# A helical minibinder on a PadR family regulator

The binder covered a surface made of helices, a loop and neighbouring strands on its target, a PadR family transcriptional regulator from Eubacteriales. Tyrosines and aliphatic side chains offered nonpolar packing there, while arginines on the strands offered positive charge.

Target sequence: MKKELSKTSANKNIQNFEAQFKKSTTQLLVLHFLSKEEMYAYDIIRKTLELSNNVYKMPLLYNILNRLEEDNYIMQSRREVSKTNRVRVYYKITSNGLQYLLDLKHCYMQLSESVNNILFGEDSTT

Starting binder: MSRRERILEEIEDASDIQDEIIVRFREAASSVGDESAADRILDAGFSLISALDSIIDYLLNMLDQ

Backbone model:
């Protein structure tokens, strides 16, 4: 059902919460994909859509890749010429990137457990 | 070809163009001995990539219908 989008502040606040959550987790997802195989940008977009059922769409992926490369967590591994004679750039994760991914997964697990314990862990029954 | 597949092909095309811009502008910037000129070249490439990001974002939102 396509409802008229509400102009209420609550709807905007939920959209902002979702956007910030996705933005903060995007590096984790990109590094995870690149830990499994070398990929070019469209591979990452496609896989994100498939595995998240379109919930994550990976906007501004180039900015993410550029930042990860500047920080030496990923590097260009090879170039491929497509059927249309365009160059495709593949990325691979570095050893520094693998260490960072491990730390991010641990941090995500600790934070998600903490939030879940606050929201759902304590019961005020009786 | 489904509508979803057509939209994904347009996204792939735009992303491929971004990759080509990255390669060409990084090569041009690395060939210039002047750091200020290299920065200008990279800034121009980034502007083109940003415009293509707007197209990709629009196409991604079309997948939701």
């Amino acid at each position: 059902m396509k409802k008229e989008l509400s102009k209420t502040s609550a709807n905007k606040n939920i959209q902002n919460f979702e956007a910030q959550f996705k933005k903060s987790t995007t590096q984790l997802l990109v590094l995870h994909f690149l830990s499994k195989e070398e990929m070019y940008a469209y591979d990452i977009i496609r896989k994100t859509l498939e595995l998240s059922n379109n919930v994550y769409k990976m906007p501004l992926l180039y900015n993410i890749l550029n930042r990860l490369e500047e920080d030496n967590y990923i590097m260009q591994s090879r170039r491929e010429v497509s059927k249309t004679n365009r160059v495709r750039v593949y990325y691979k994760i570095t050893s520094n990137g693998l260490q960072y991914l491990l730390d991010l997964k641990h941090c995500y697990m600790q934070l998600s457990e903490s939030v879940n314990n606050i929201l759902f862990g304590e019961d005020s029954t009786t | 070809m489904s509508r979803r597949e057509r939209i994904l092909e347009e996204i792939e095309d735009a992303s491929d163009i971004q990759d080509e811009i990255i390669v060409r502008f990084r090569e041009a910037a690395s060939s210039v001995g002047d750091e200020s000129a290299a920065d200008r070249i990279l800034d121009a490439g980034f502007s083109l990539i940003s415009a293509l990001d707007s197209i990709i974002d629009y196409l991604l939102n079309m997948l939701d219908q």

Binding was never measured; every structure and effect described here came from computational prediction.

At the start, the binder's first helix ran from target Tyr42 to the strand residues Arg79, Arg86 and Arg88. Its second helix lay against target Leu49, Lys57, Leu60 and Tyr62. Each variant carried substitutions in the binder and was compared with the current lead, the best design up to that point.

## The target's tyrosines and the Pro59 loop

The first variant, p.Ile22Met with p.Asp57Glu, was expected to enhance affinity and became the current lead. In helix 1, binder Met22 lay against target Tyr62, as isoleucine had. In helix 2, binder Glu57 rested on target Pro59, which the shorter aspartate had only grazed. The extra methylene may have helped, but neither substitution was tested alone.

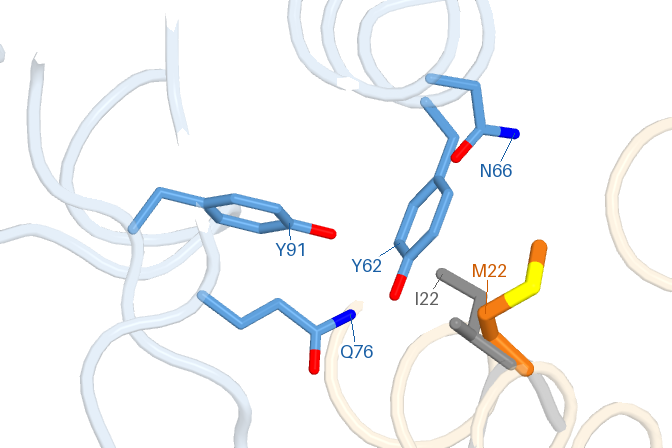
The p.Ile22Met site, with the old side chain gray, the new one orange, and target Tyr62, Asn66, Gln76 and Tyr91 blue. Here and below, any dashes link polar atoms that lie close in one sampled model; only those that persist from model to model count as bonds in the text.

With p.Leu8Val, in helix 1, predicted binding was reduced, and the variant was set aside. Binder Leu8 had made a backbone hydrogen bond to target Tyr42, whereas valine hardly reached that residue. Binder Ser15 gained packing on the tyrosine, but contacts with target Ile45 and Leu49 disappeared. A shorter, β-branched side chain may have changed how the helix sat.

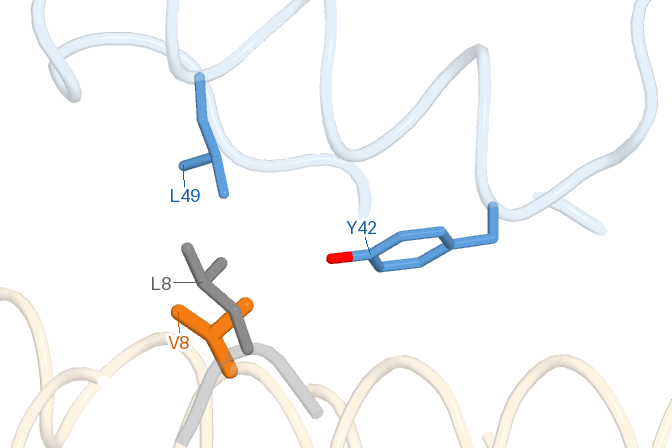
The p.Leu8Val site with target Tyr42 and Leu49.

Predicted binding improved with p.Asp53Ser, which joined the current lead. This helix 2 residue gave up packing on target Leu60 and hydrogen-bonded to the backbone of target Pro59. A small, neutral hydroxyl plausibly suited this loop better than a carboxylate, which is costly to desolvate.

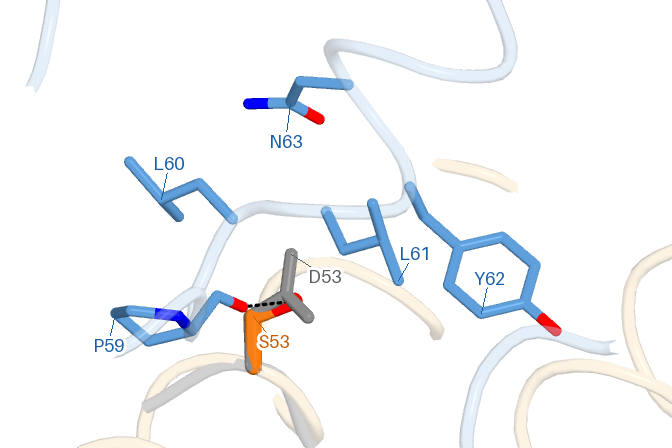
The p.Asp53Ser site with target Pro59, Leu60, Leu61, Tyr62 and Asn63.

Combining p.Arg4Leu and p.Glu57Trp was expected to reduce affinity, so neither was kept. Near the start of helix 1, binder Arg4 had hydrogen-bonded to target Asn54; leucine found no stable partner. Binder Trp57 covered target Pro59 as glutamate had, and binder Ile56 joined it, but the large ring reached nothing new.

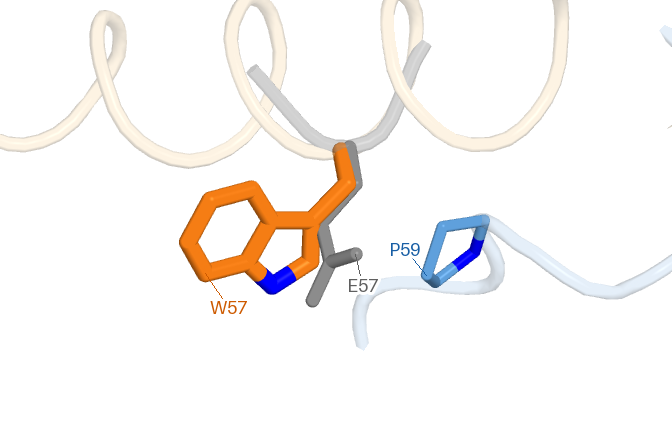
The p.Glu57Trp site with target Pro59.

## The strand arginines and the Leu49 patch

For p.Asp16Leu with p.Glu57Val, predicted binding was sharply reduced, and the current lead stood. Binder Leu16, in helix 1, retained packing on target Arg86 and Arg88 and added Tyr40, but could not reproduce aspartate's salt bridge to Arg88. Binder Val57 still touched target Pro59, while binder Ser53 and Leu60 lost hold of it. Either the missing charge or the loosened loop could have been responsible.

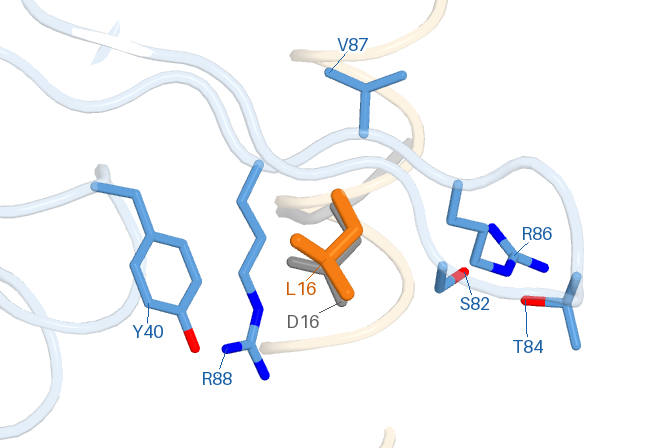
The p.Asp16Leu site with target Tyr40, Arg86, Val87 and Arg88.

The pair p.Glu12Met and p.Leu60Met left predicted binding essentially unchanged and was not adopted. In helix 1, binder Met12 kept glutamate's packing on target Tyr42 but lost its salt bridge to Arg88. In helix 2, binder Met60 stayed on target Lys57 and Pro59 and traded Leu49 for Ile45 and Met58. Flexible methionine seemed tolerable at both sites, although a gain could have masked a loss.

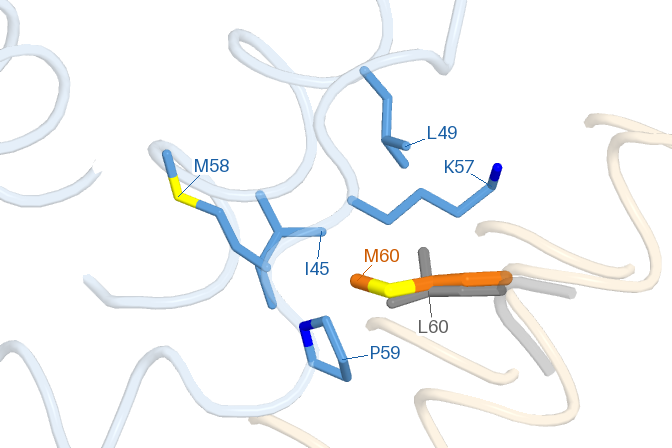
The p.Leu60Met site with target Ile45, Leu49, Lys57, Met58 and Pro59.

Together, p.Leu8Ile and p.Gln18Asn were expected to reduce affinity greatly and were dropped. Binder Asn18, in helix 1, preserved glutamine's packing on target Tyr62. Binder Ile8, like valine earlier, lost the backbone hydrogen bond and only brushed target Tyr42, again suggesting that β-branching fitted poorly. Binder Ser15 gained contacts with both tyrosines, but hydrogen bonds to target Asn54 and Pro59 vanished.

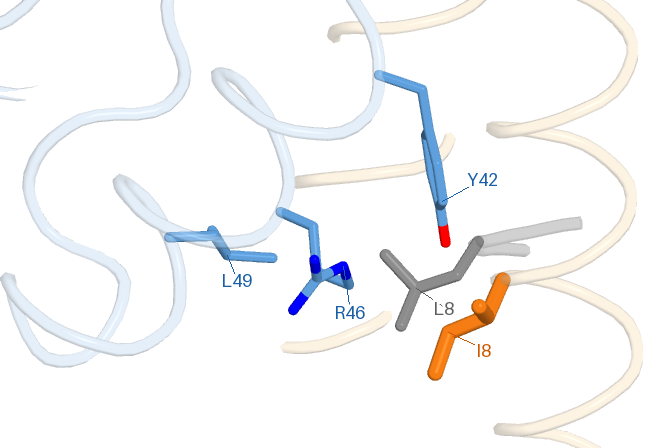
The p.Leu8Ile site with target Tyr42, Arg46 and Leu49.

A large reduction in predicted binding followed p.Asp16Thr with p.Leu60Tyr, and neither was retained. Binder Thr16 touched target Arg86 and Val87 but had no salt bridge to Arg88. Binder Tyr60 kept leucine's partners, added target Ile45 and Met58, and hydrogen-bonded to the Met58 backbone. Meanwhile target Arg86 exchanged binder Ile17 and Glu20 for Glu9 and Glu12, suggesting that helix 1 had shifted.

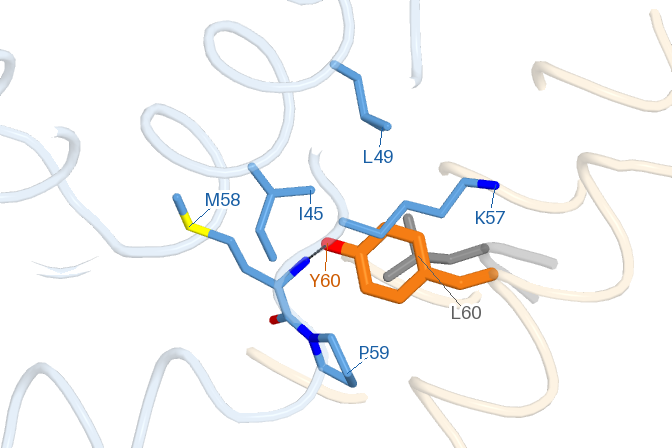
The p.Leu60Tyr site with target Ile45, Leu49, Lys57, Met58 and Pro59.

## The end of helix 2 and the length of helix 1

Predicted binding was reduced by p.Val23Leu with p.Leu60Val, leaving the current lead in place. Binder Leu23, in helix 1, added target Val87 to the existing contact with Arg79. Binder Val60, however, reached only target Lys57, giving up Leu49 and Pro59. Valine was probably too short to span this patch.

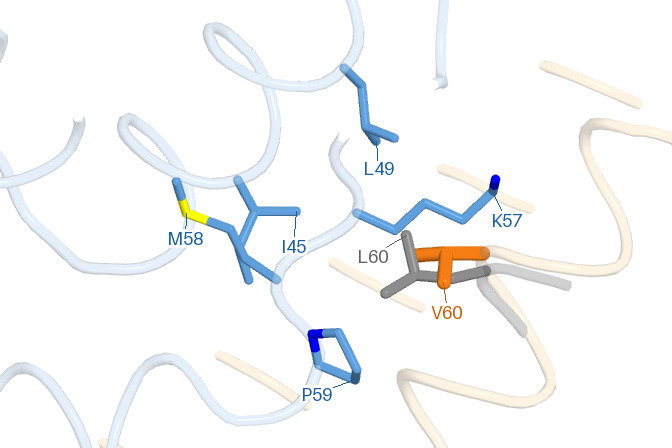
The p.Leu60Val site with target Ile45, Leu49, Lys57, Met58 and Pro59.

The variant carrying p.Ser53Ile and p.Leu60Tyr was expected to reduce affinity substantially and was discarded. Binder Ile53 replaced serine's hydrogen bond with packing on target Ile45, Pro59 and Tyr62. Binder Tyr60 left the loop for target Arg46, Leu49 and Glu50, hydrogen-bonding to the last. Binder Val23 and Glu27 both lost target Arg79, so the added bulk appeared to have displaced the binder.

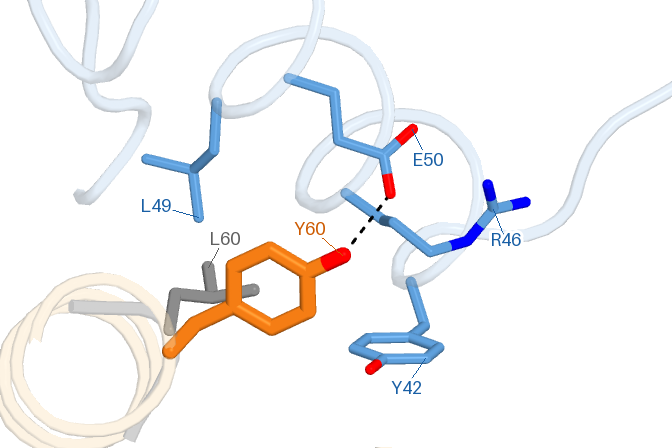
The p.Leu60Tyr site with target Tyr42, Arg46, Leu49 and Glu50, the old binder superimposed on the new pose.

With p.Leu8Gly and p.Glu12Met, predicted binding was strongly reduced, and the pair went no further. Binder Gly8 kept the backbone hydrogen bond to target Tyr42, while Met12 again lacked the salt bridge to target Arg88. Because Met12 had been tolerated in another pairing, suspicion fell on glycine, which offers no side chain and tends to destabilize helices. The hydrogen bond alone was apparently insufficient.

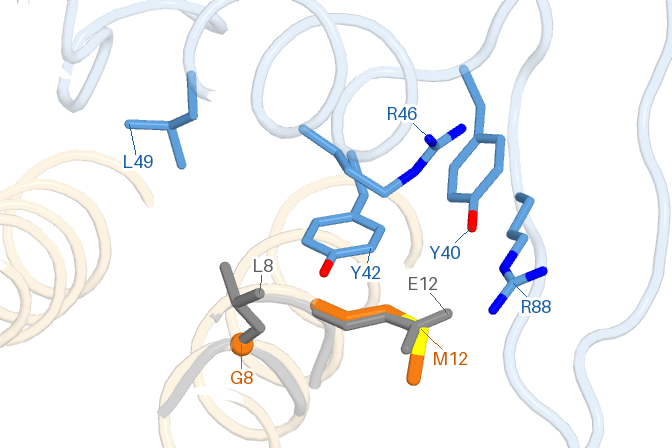
The p.Glu12Met and p.Leu8Gly sites with target Tyr40, Tyr42, Arg46, Leu49 and Arg88.

Next came p.Arg4Leu with p.Leu60Ala, which greatly reduced predicted binding and was rejected. Binder Leu4 again lost the hydrogen bond to target Asn54. Binder Ala60, like valine, held only target Lys57, consistent with a need for enough length to reach target Leu49 and Pro59.

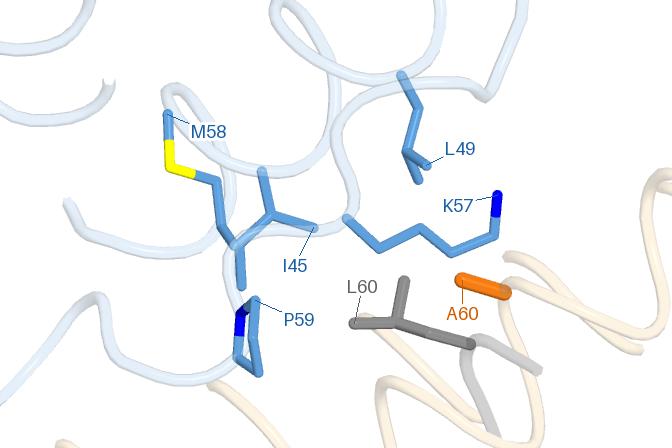
The p.Leu60Ala site with target Ile45, Leu49, Lys57, Met58 and Pro59.

Pairing p.Ile56Glu with p.Leu60Tyr was expected to reduce affinity markedly, so the current lead remained. In helix 2, binder Glu56 merely skimmed the loop, much like isoleucine, and had no charged partner. Binder Tyr60 again added target Ile45 and Met58, yet helix 1 lost packing on target Tyr42, Tyr62 and Arg88. Tyrosine had now accompanied distant losses in each of its pairings, suggesting that it was too bulky.

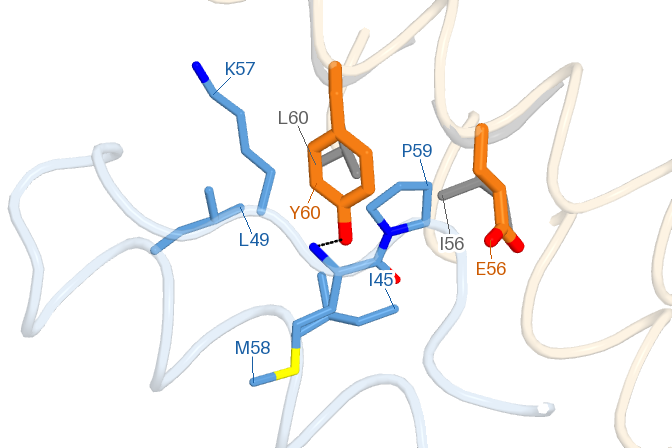
The p.Leu60Tyr and p.Ile56Glu sites with target Ile45, Leu49, Lys57, Met58 and Pro59.

## The Asn54 edge and the middle of helix 1

Predicted binding was much reduced for p.Arg4Ile with p.Leu63Lys, and both were abandoned. Binder Ile4 made no lasting contact. Binder Lys63, at the end of helix 2, took over hydrogen bonding to target Asn54 but surrendered leucine's packing on target Leu49. An exposed polar bond was perhaps poor compensation for nonpolar contact.

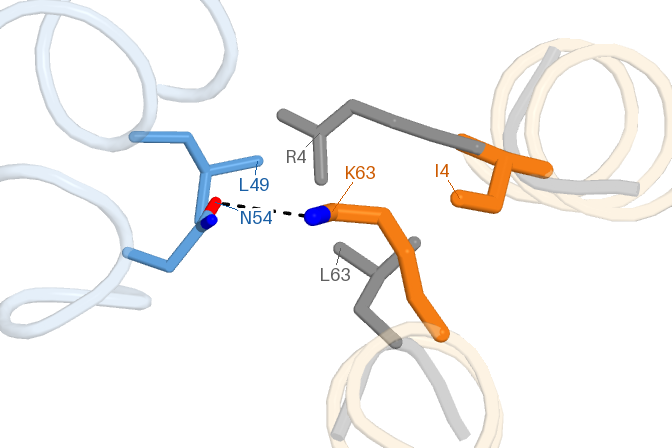
The p.Leu63Lys and p.Arg4Ile sites with target Leu49 and Asn54.

The substitutions p.Arg4Gln and p.Asp19Phe were expected to enhance affinity, and this variant became the current lead. Binder Gln4 also lost target Asn54, so that hydrogen bond was dispensable in this setting. In helix 1, binder Asp19 had touched target Arg88 and hydrogen-bonded to Tyr62 and the Val89 backbone. Phenylalanine instead nestled among target Ala41, Tyr62, Leu65, Val89 and Tyr91. Filling this nonpolar pocket plausibly outweighed the lost polar contacts, including that of binder Ser53, although the two substitutions were never separated.

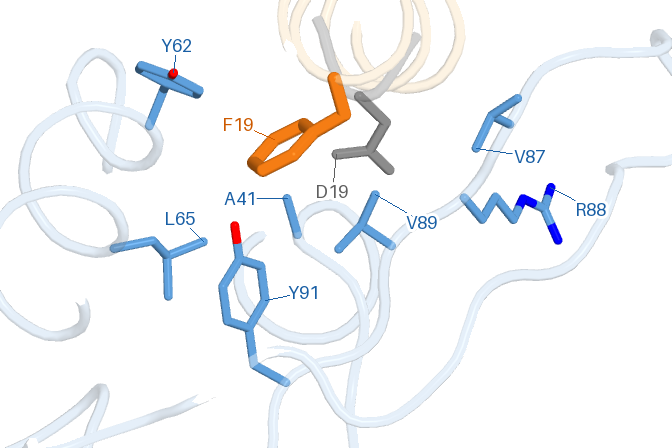
The p.Asp19Phe site with target Ala41, Tyr62, Leu65, Val89 and Tyr91.

On its own, p.Glu12Phe severely reduced predicted binding and was not kept. Binder Glu12 had hydrogen-bonded to target Tyr40, lain against Tyr42 and paired with Arg88. The variant could not be placed reliably on the target, so its contacts offered no explanation. Given the earlier tolerance of methionine, the rigid ring may have mattered more than the missing charge.

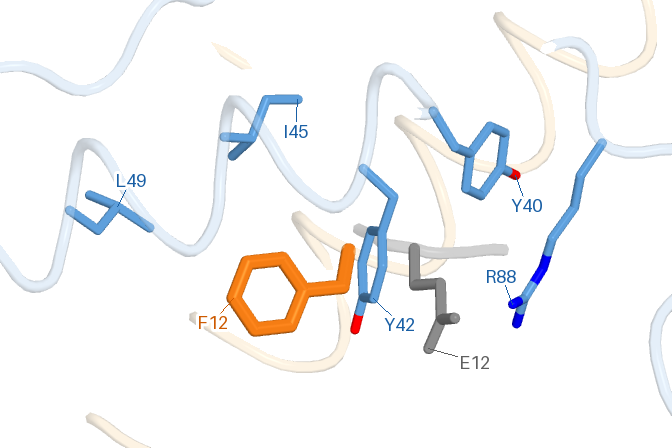
The p.Glu12Phe site with target Tyr40, Tyr42 and Arg88.

With p.Val23Glu, predicted binding was about unchanged, and valine stayed. Binder Glu23 turned packing on target Arg79 into a salt bridge, and binder Ser53 regained its hydrogen bond. Binder Leu8 lost its bond to target Tyr42, and Phe19 lost target Val89, so gains and losses seemed to cancel.

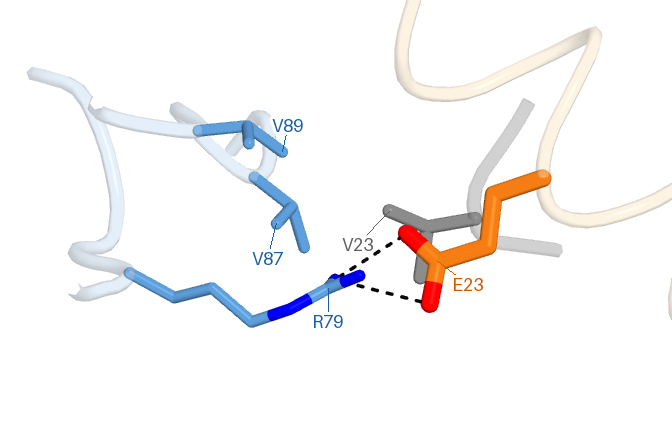
The p.Val23Glu site with target Arg79, Val87 and Val89.

## The whole interface

The best design carried p.Arg4Gln, p.Asp19Phe, p.Ile22Met, p.Asp53Ser and p.Asp57Glu. Its predicted binding was greatly improved over the start, and its interface was modelled with confidence.

Final binder: MSRQERILEEIEDASDIQFEIMVRFREAASSVGDESAADRILDAGFSLISALSSIIEYLLNMLDQ

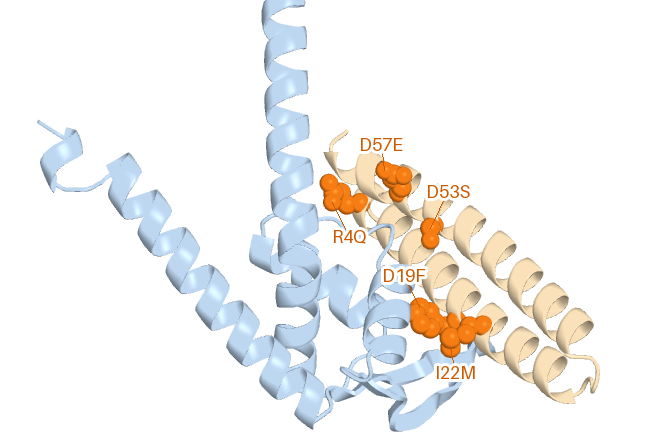
The final complex, with the target pale blue, the binder pale orange, and side chains that differ from the start as orange spheres.

Many preferences rested on paired substitutions and remained inferences. In helix 1, the predictions favored leucine at binder position 8 beside target Tyr42, phenylalanine at 19 in the pocket by target Tyr62, and methionine at 22 against that tyrosine. Acidic residues at binder positions 12, 13, 16 and 20 matched target Arg86 and Arg88, while position 23 accepted valine or glutamate.

In helix 2, the predictions favored a small polar residue at binder position 53, glutamate at 57 against target Pro59, leucine or possibly methionine at 60, and leucine at 63 against target Leu49. They disfavored glycine or β-branching at binder position 8, phenylalanine at 12, loss of the acid at 16, and short side chains or tyrosine at 60. Extra local contacts were a poor guide when they came with losses elsewhere along the interface.